Target: Carrier domain-containing protein from Chloroflexota (possibly a single domain of it): MPSQIDQPLVEEIQALLADAMKVPIEMVTADLTFGDLPQWDSLGHMEILMRLEEKYGVEVNAETIARLVSIPEILQFLKENEHE

Starting nanobody, numbered sequentially along the chain: QVQLVESGGGLVQAGGSLRLSCAASGRTEDVYFIGWFRQAQGKEREFVATISLREPGTYYTNSVKGRFTISRDDATNTVYLQMNSLKPEDTAIYYCAALEFYGDRGYGGPEIKIYWGQGTQVTVSS

All structures and binding outcomes here come from computation, not experiment.

## Round 1: Asp104 and Ile114

Once Asp104→Glu and Ile114→Pro are in CDR3, predicted affinity is much lower than for the starting design, the initial reference. Asp104 has no stable contact with the target, whereas Ile114 rests against target Ala62. The variant cannot be placed reliably on the target. Proline may distort the end of the loop, but the two substitutions cannot be separated, and neither is kept.

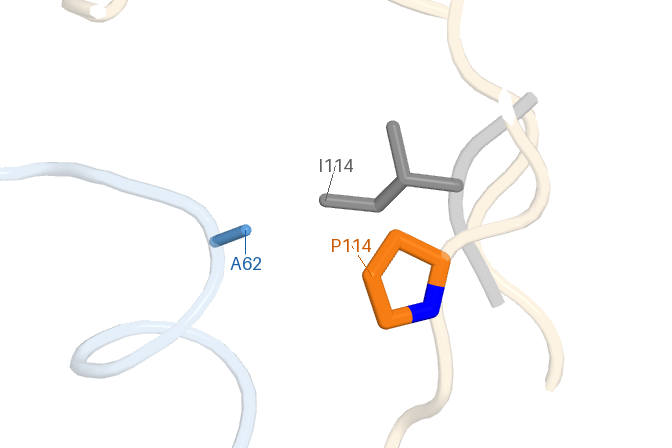
Ile114→Pro near target Ala62, with the old side chain in gray, the new one in orange and target residues in blue. Throughout, dashed lines are the polar contacts of just the one model drawn; some don't hold up in repeat predictions, and the text doesn't count them.

## Round 2: Gly103

With Gly103→Tyr in CDR3, predicted binding improves. The glycine makes no lasting contact, while the tyrosine grazes target Phe34 and Gly35, and binder Leu99 now meets target Ile65. The ring may help by extending the interface over this target loop, although its contact is light. This design becomes the reference.

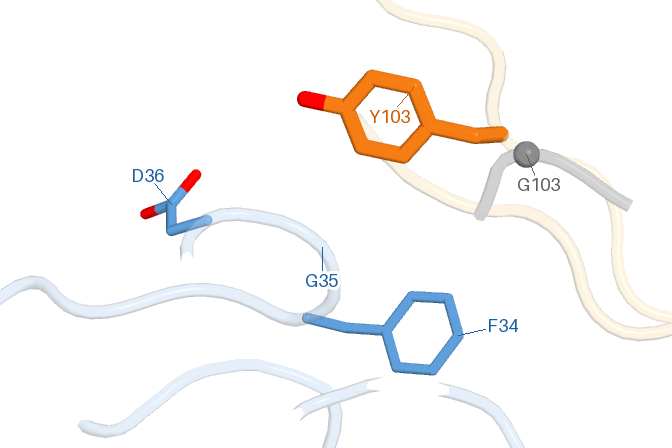
Gly103→Tyr beside target Phe34, Gly35 and Asp36.

## Round 3: Phe33 and Pro110

Computed against the reference, Phe33→Tyr in CDR1 with Pro110→Ala in CDR3 is strongly negative for binding. Phe33 lies against target Ser42, Leu43 and Met46. Tyrosine hydrogen-bonds to the backbone of Ser42 and Leu43 but gives up the packing against Leu43. Pro110 covers target Thr33, Phe34 and Val69, of which alanine retains only Phe34. The new hydrogen bonds may not repay the cost of burying a hydroxyl and losing nonpolar contact. Both substitutions are dropped.

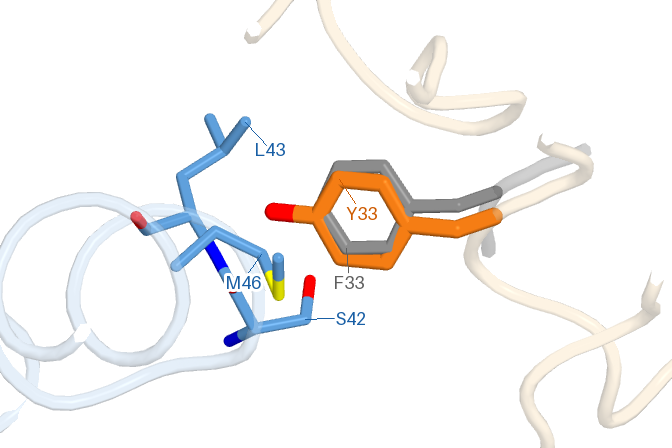
Phe33→Tyr with target Ser42, Leu43 and Met46.

## Round 4: Tyr59

Tyr59→Arg in CDR2 is predicted to destabilize the complex severely. The tyrosine lies along a target helix, touching Leu43, Met46, Glu47 and Met50 and hydrogen-bonding to the Leu43 backbone. With arginine, no dependable binding mode emerges. A flexible, charged chain probably cannot replace a flat ring on this largely nonpolar surface, even with Glu47 nearby. Tyr59 stays.

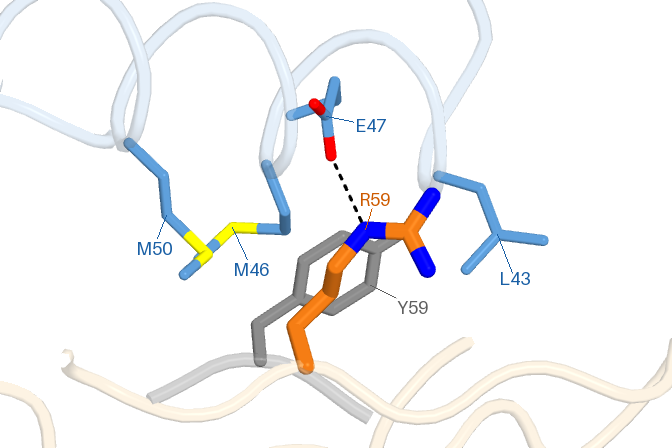
Tyr59→Arg with target Leu43, Met46, Glu47 and Met50.

## Round 5: Tyr59 and Ile114

With Tyr59→Ser in CDR2 and Ile114→Leu in CDR3, modelled binding suffers heavily. The variant has no convincing position on the target, so its contacts cannot be read. Serine keeps a hydroxyl but is too short to span the helix from target Leu43 to Met50. That seems a likelier cause than the conservative exchange beside target Ala62, though neither is tested alone here. The reference stands.

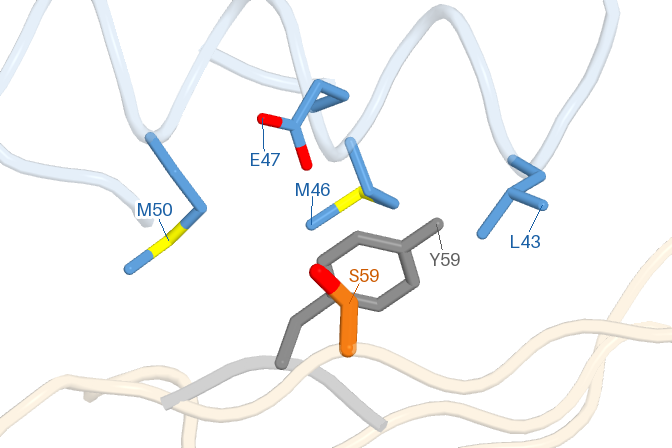
Tyr59→Ser with target Leu43, Met46, Glu47 and Met50.

## Round 6: Ile114

For Ile114→Phe in CDR3, the predicted direction of binding is upward. Isoleucine touches only target Ala62, while phenylalanine also reaches Ile65, which binder Leu99 no longer contacts. Binder Tyr103 settles against target Gly35. The gain comes despite binder Glu44 approaching the like-charged target Glu63. A hydrophobic side chain without isoleucine's branch near the backbone may fit this helix better. Phe114 joins Tyr103 in the reference.

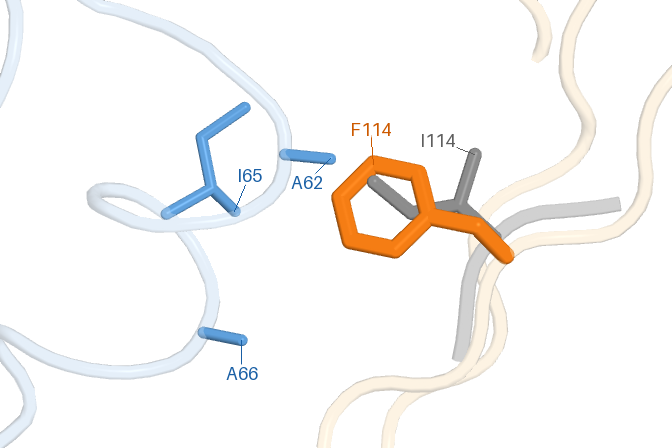
Ile114→Phe with target Ala62, Ile65 and Ala66.

## Round 7: Tyr59 and Phe101

Once Tyr59→Asn in CDR2 and Phe101→Leu in CDR3 are introduced, expected affinity falls sharply. Asn59 keeps target Met46 and Met50 but loses Leu43 and Glu47. Leu101 keeps target Phe34 but loses Ser42 and His45. Binder Phe33 and Phe47 also lose contact with target Leu43 and Met50, respectively. New contacts from binder Tyr32 and Ile112 evidently do not compensate. Removing both rings probably leaves the core underfilled, although the share of each is unknown. Neither substitution is retained.

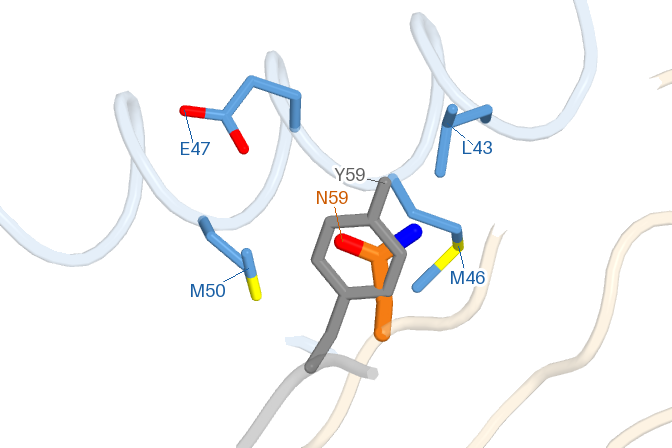
Tyr59→Asn with target Leu43, Met46, Glu47 and Met50.

## Round 8: Phe33

If Phe33→Val were made in CDR1, binding would probably be compromised. Phenylalanine sits against target Ser42, Leu43 and Met46, whereas valine only brushes Ser42 and Met46. The hydrogen bond from binder Tyr59 moves from the target Leu43 backbone to Glu47, and framework residues Thr61 and Asn62 lose theirs to target Glu53. Valine appears too short to fill this site, and the reference is unchanged.

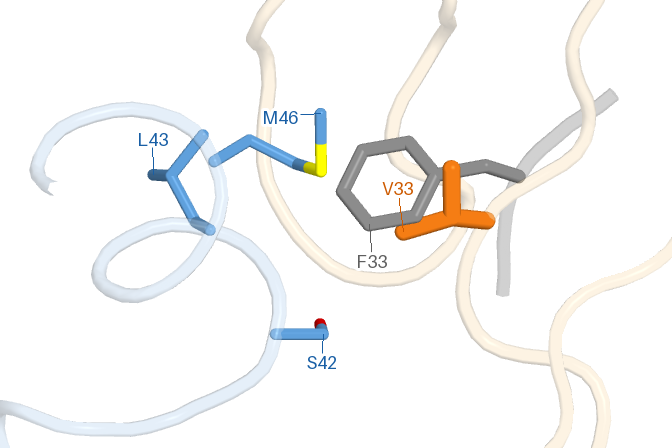
Phe33→Val with target Ser42, Leu43 and Met46.

## Round 9: Phe33 and Glu55

Relative to the reference, Phe33→Leu in CDR1 with Glu55→Arg in CDR2 is computed to be positive for binding. Glu55 sits near the like-charged target Asp41. Arginine turns that repulsion into a salt bridge while staying against target Leu43. Leu33 lets go of Leu43 but holds Ser42 and Met46 more fully than valine does, and binder Thr50 and Ser52 now meet target Met46 and Leu43, respectively.

The hydrogen bonds at binder Tyr59, Thr61 and Asn62 change just as in round 8, so those changes alone do not decide the outcome. Charge reversal is a plausible source of the gain, but neither substitution is isolated. Both enter the reference.

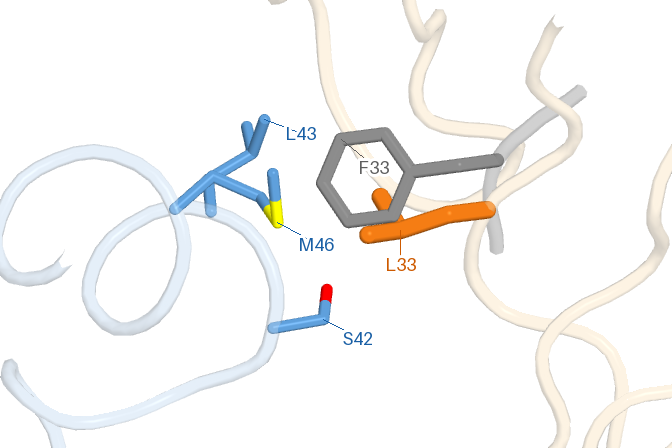
Phe33→Leu with target Ser42, Leu43 and Met46.

## Round 10: Ile112

Ile112→Val in CDR3 leaves the predicted stability of the complex about the same. Isoleucine contacts target His45 and Ile65, while the shorter valine contacts Ala66 instead. One modest hydrophobic contact seems to stand in for another, and Ile112 is kept.

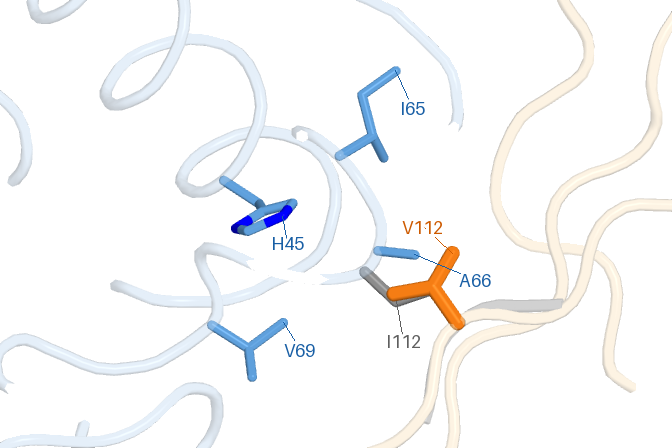
Ile112→Val among target His45, Ile65, Ala66 and Val69.

## Round 11: Gly108

As for Gly108→Arg in CDR3, predicted binding is essentially unaffected. Neither residue engages the target consistently. Unlike Arg55, this arginine finds no acidic partner, which suggests that positive charge helps only where it can pair. It is not adopted.

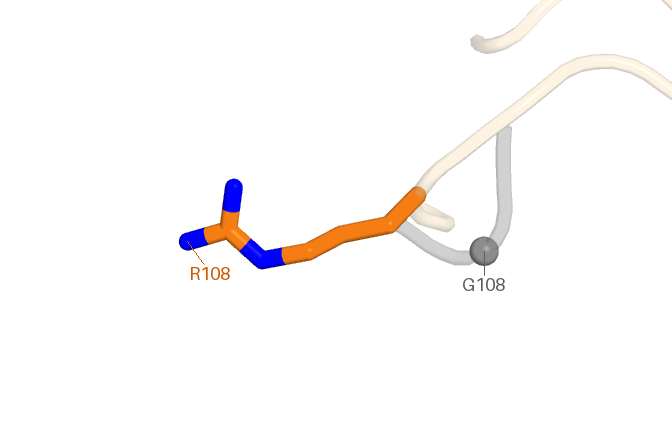
Gly108→Arg, with no target residue close enough to be drawn.

## Round 12: Tyr32

For Tyr32→Leu in CDR1, computed binding moves in no clear direction. Both side chains lie against target Ser42, and binder Ile112 picks up target Ala66. This contact apparently needs neither an aromatic ring nor a hydroxyl. The reference keeps Tyr32.

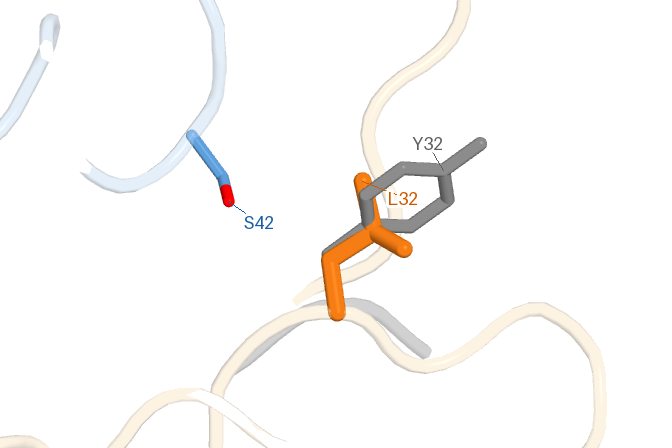
Tyr32→Leu beside target Ser42.

## Round 13: Gly57

Once Gly57→Pro is in CDR2, expected affinity is lower. Glycine only skims target Leu43, and proline makes fuller contact with it. Binder Thr61 regains its hydrogen bond to target Glu53, while framework Phe37 loses target Asn61. These exchanges do not clearly explain the decline. The loop may need glycine's small size or backbone freedom, and Gly57 remains.

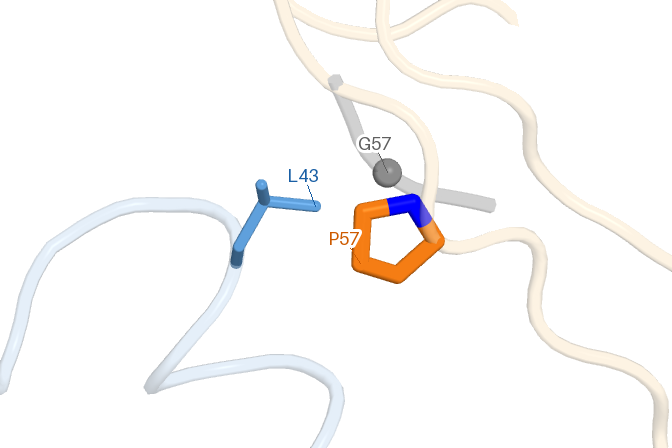
Gly57→Pro beside target Leu43.

## Round 14: Ile112

If Ile112→Phe were made in CDR3, binding would probably be badly compromised. The ring keeps target His45 and Ile65 and adds Phe34, but its neighbours lose ground. Binder Phe101 parts from target Ser42 and His45, and binder Tyr103 from target Phe34. Since the smaller valine is tolerated, crowding within the loop is the likely cause. The substitution is discarded.

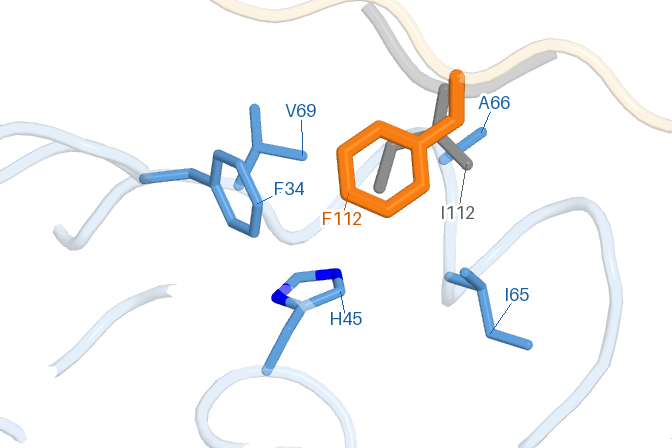
Ile112→Phe among target Phe34, His45, Ile65, Ala66 and Val69.

## Round 15: Phe114

Computed against the reference, Phe114→Leu in CDR3 is roughly flat for binding. Leucine keeps target Ala62 and releases Ile65, which binder Leu99 takes up again, while binder Ile112 gains target Val69. Position 114 thus appears not to require a ring, and Tyr59→Ser becomes the stronger suspect in round 5. Phe114 is retained.

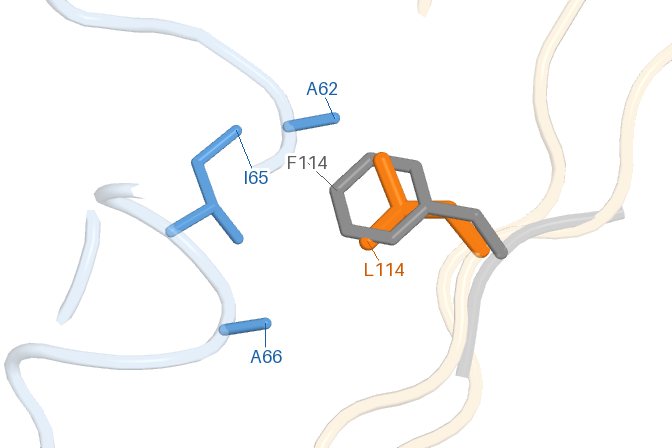
Phe114→Leu with target Ala62, Ile65 and Ala66.

## Round 16: Gly57

Gly57→Met in CDR2 is predicted to destabilize the complex. Methionine presses against target Leu43, where glycine hardly reaches. However, binder Arg55 loses its salt bridge to target Asp41, and binder Tyr59 loses its packing on Leu43 and its hydrogen bond to Glu47. The earlier hydrogen bonds to the target Leu43 backbone and Glu53 return, without rescuing the design. As with proline, a side chain here seems to disturb more than it adds, so glycine stays.

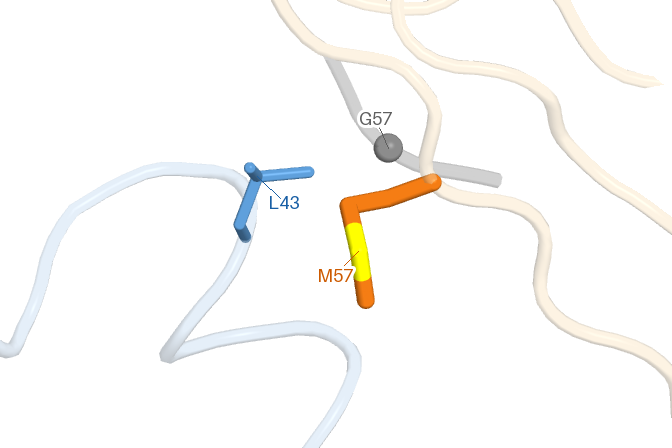
Gly57→Met beside target Leu43.

## Round 17: Pro110

With Pro110→Arg in CDR3, modelled binding is little affected. Proline rests on target Thr33, Phe34 and Val69. Arginine keeps only Phe34 of these, but hydrogen-bonds to its backbone and forms a salt bridge with target Asp36. Binder Ile112 also reaches Phe34. The polar gains may simply balance the lost packing and the cost of ordering a long side chain. The substitution is not carried forward.

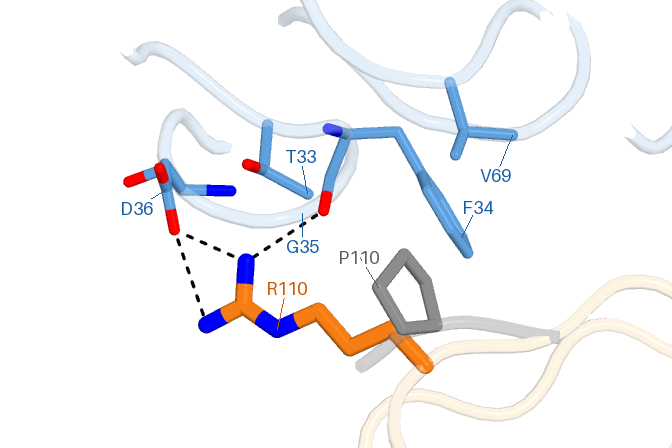
Pro110→Arg with target Thr33, Phe34, Gly35, Asp36 and Val69.

## Round 18: Tyr103

For Tyr103→His in CDR3, predicted binding shifts neither up nor down to any clear extent. Histidine lies against target Phe34 and Gly35 just as tyrosine does. Together with round 2, this suggests that a ring covering the target loop matters more than the tyrosine hydroxyl. Tyr103 remains in the reference.

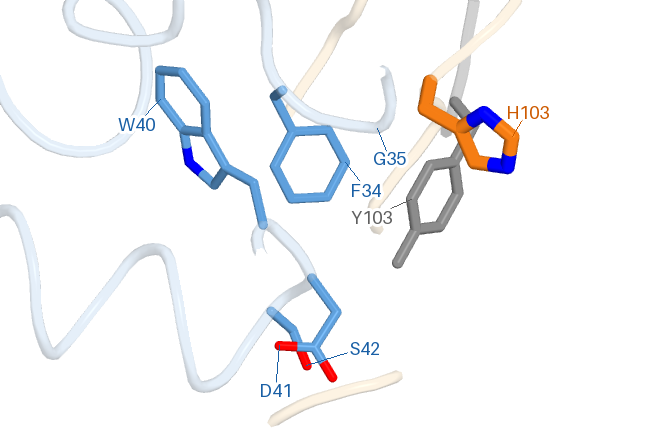
Tyr103→His near target Phe34, Gly35, Trp40, Asp41 and Ser42.

## Round 19: Pro110 and Ile112

Once Pro110→Ala and Ile112→Val are both in CDR3, expected affinity is about the same. Ala110 keeps target Phe34 and Val69 but loses Thr33, and Val112 again trades His45 and Ile65 for Ala66. Binder Tyr103 gains packing and a hydrogen bond with target Asp36, which may offset the losses. Tolerance of Ala110 points toward Phe33→Tyr as the main problem in round 3, although the surrounding sequence differs. Neither substitution is kept.

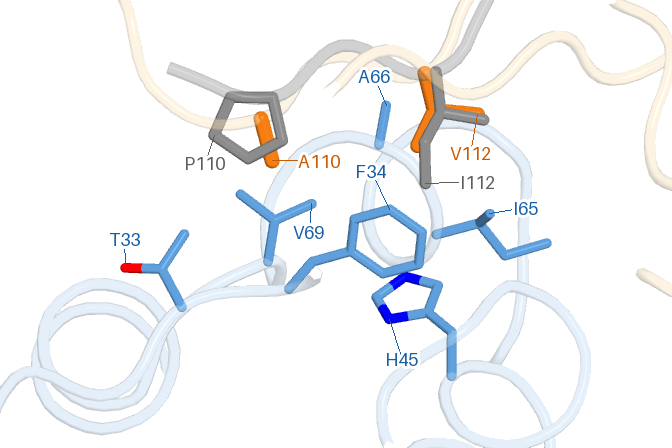
Pro110→Ala and Ile112→Val with target Thr33, Phe34, His45, Ile65, Ala66 and Val69.

## Final design and target preferences

The best design overall is the reference from round 9, which carries Phe33→Leu, Glu55→Arg, Gly103→Tyr and Ile114→Phe. It is predicted to bind far better than the starting nanobody, with a confidently modelled interface.

Final sequence: QVQLVESGGGLVQAGGSLRLSCAASGRTEDVYLIGWFRQAQGKEREFVATISLRRPGTYYTNSVKGRFTISRDDATNTVYLQMNSLKPEDTAIYYCAALEFYYDRGYGGPEIKFYWGQGTQVTVSS

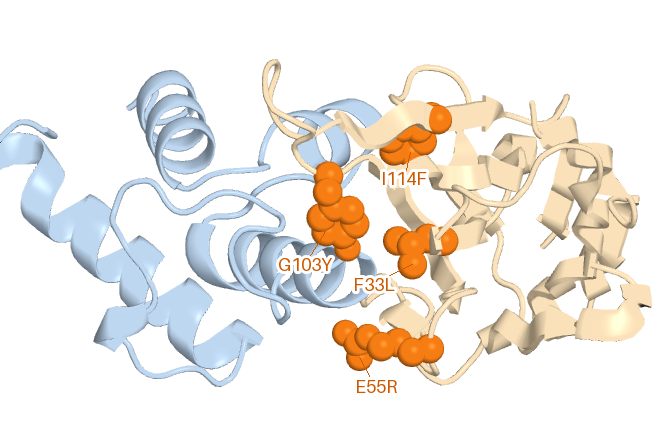
The whole final complex, with the target in pale blue, the binder in pale orange and side chains that differ from the start as orange spheres.

The predictions favor close, mostly hydrophobic coverage of the target helix running from Ser42 to Met50. Binder Tyr59 appears central, since every design replacing it fares far worse. Position 33 suits leucine or phenylalanine, and position 55 suits arginine facing target Asp41, with the caveat that Leu33 and Arg55 are only tested together. Framework Phe47 contacts target Met46, Met50 and Val60 and pairs with the Val60 backbone, while Phe37 meets target Asn61 and Ile65. Neither is varied, so their importance is inferred from contacts alone.

In CDR3, the models favor keeping Phe101 against target Phe34, Ser42 and His45, with tyrosine or histidine at 103 over target Phe34 and Gly35. Position 112 takes a compact aliphatic residue, and position 114 takes phenylalanine or leucine against target Ala62. Binder positions 32, 108 and 110 appear more permissive.

The predictions argue against replacing binder Tyr59 or Gly57, against valine at 33 and against a bulky ring at 112. Tyrosine at 33, proline at 114 and an acidic residue facing target Asp41 are also suspect, on evidence from paired substitutions. Added contacts tend not to improve predicted binding when they displace those of neighbouring residues.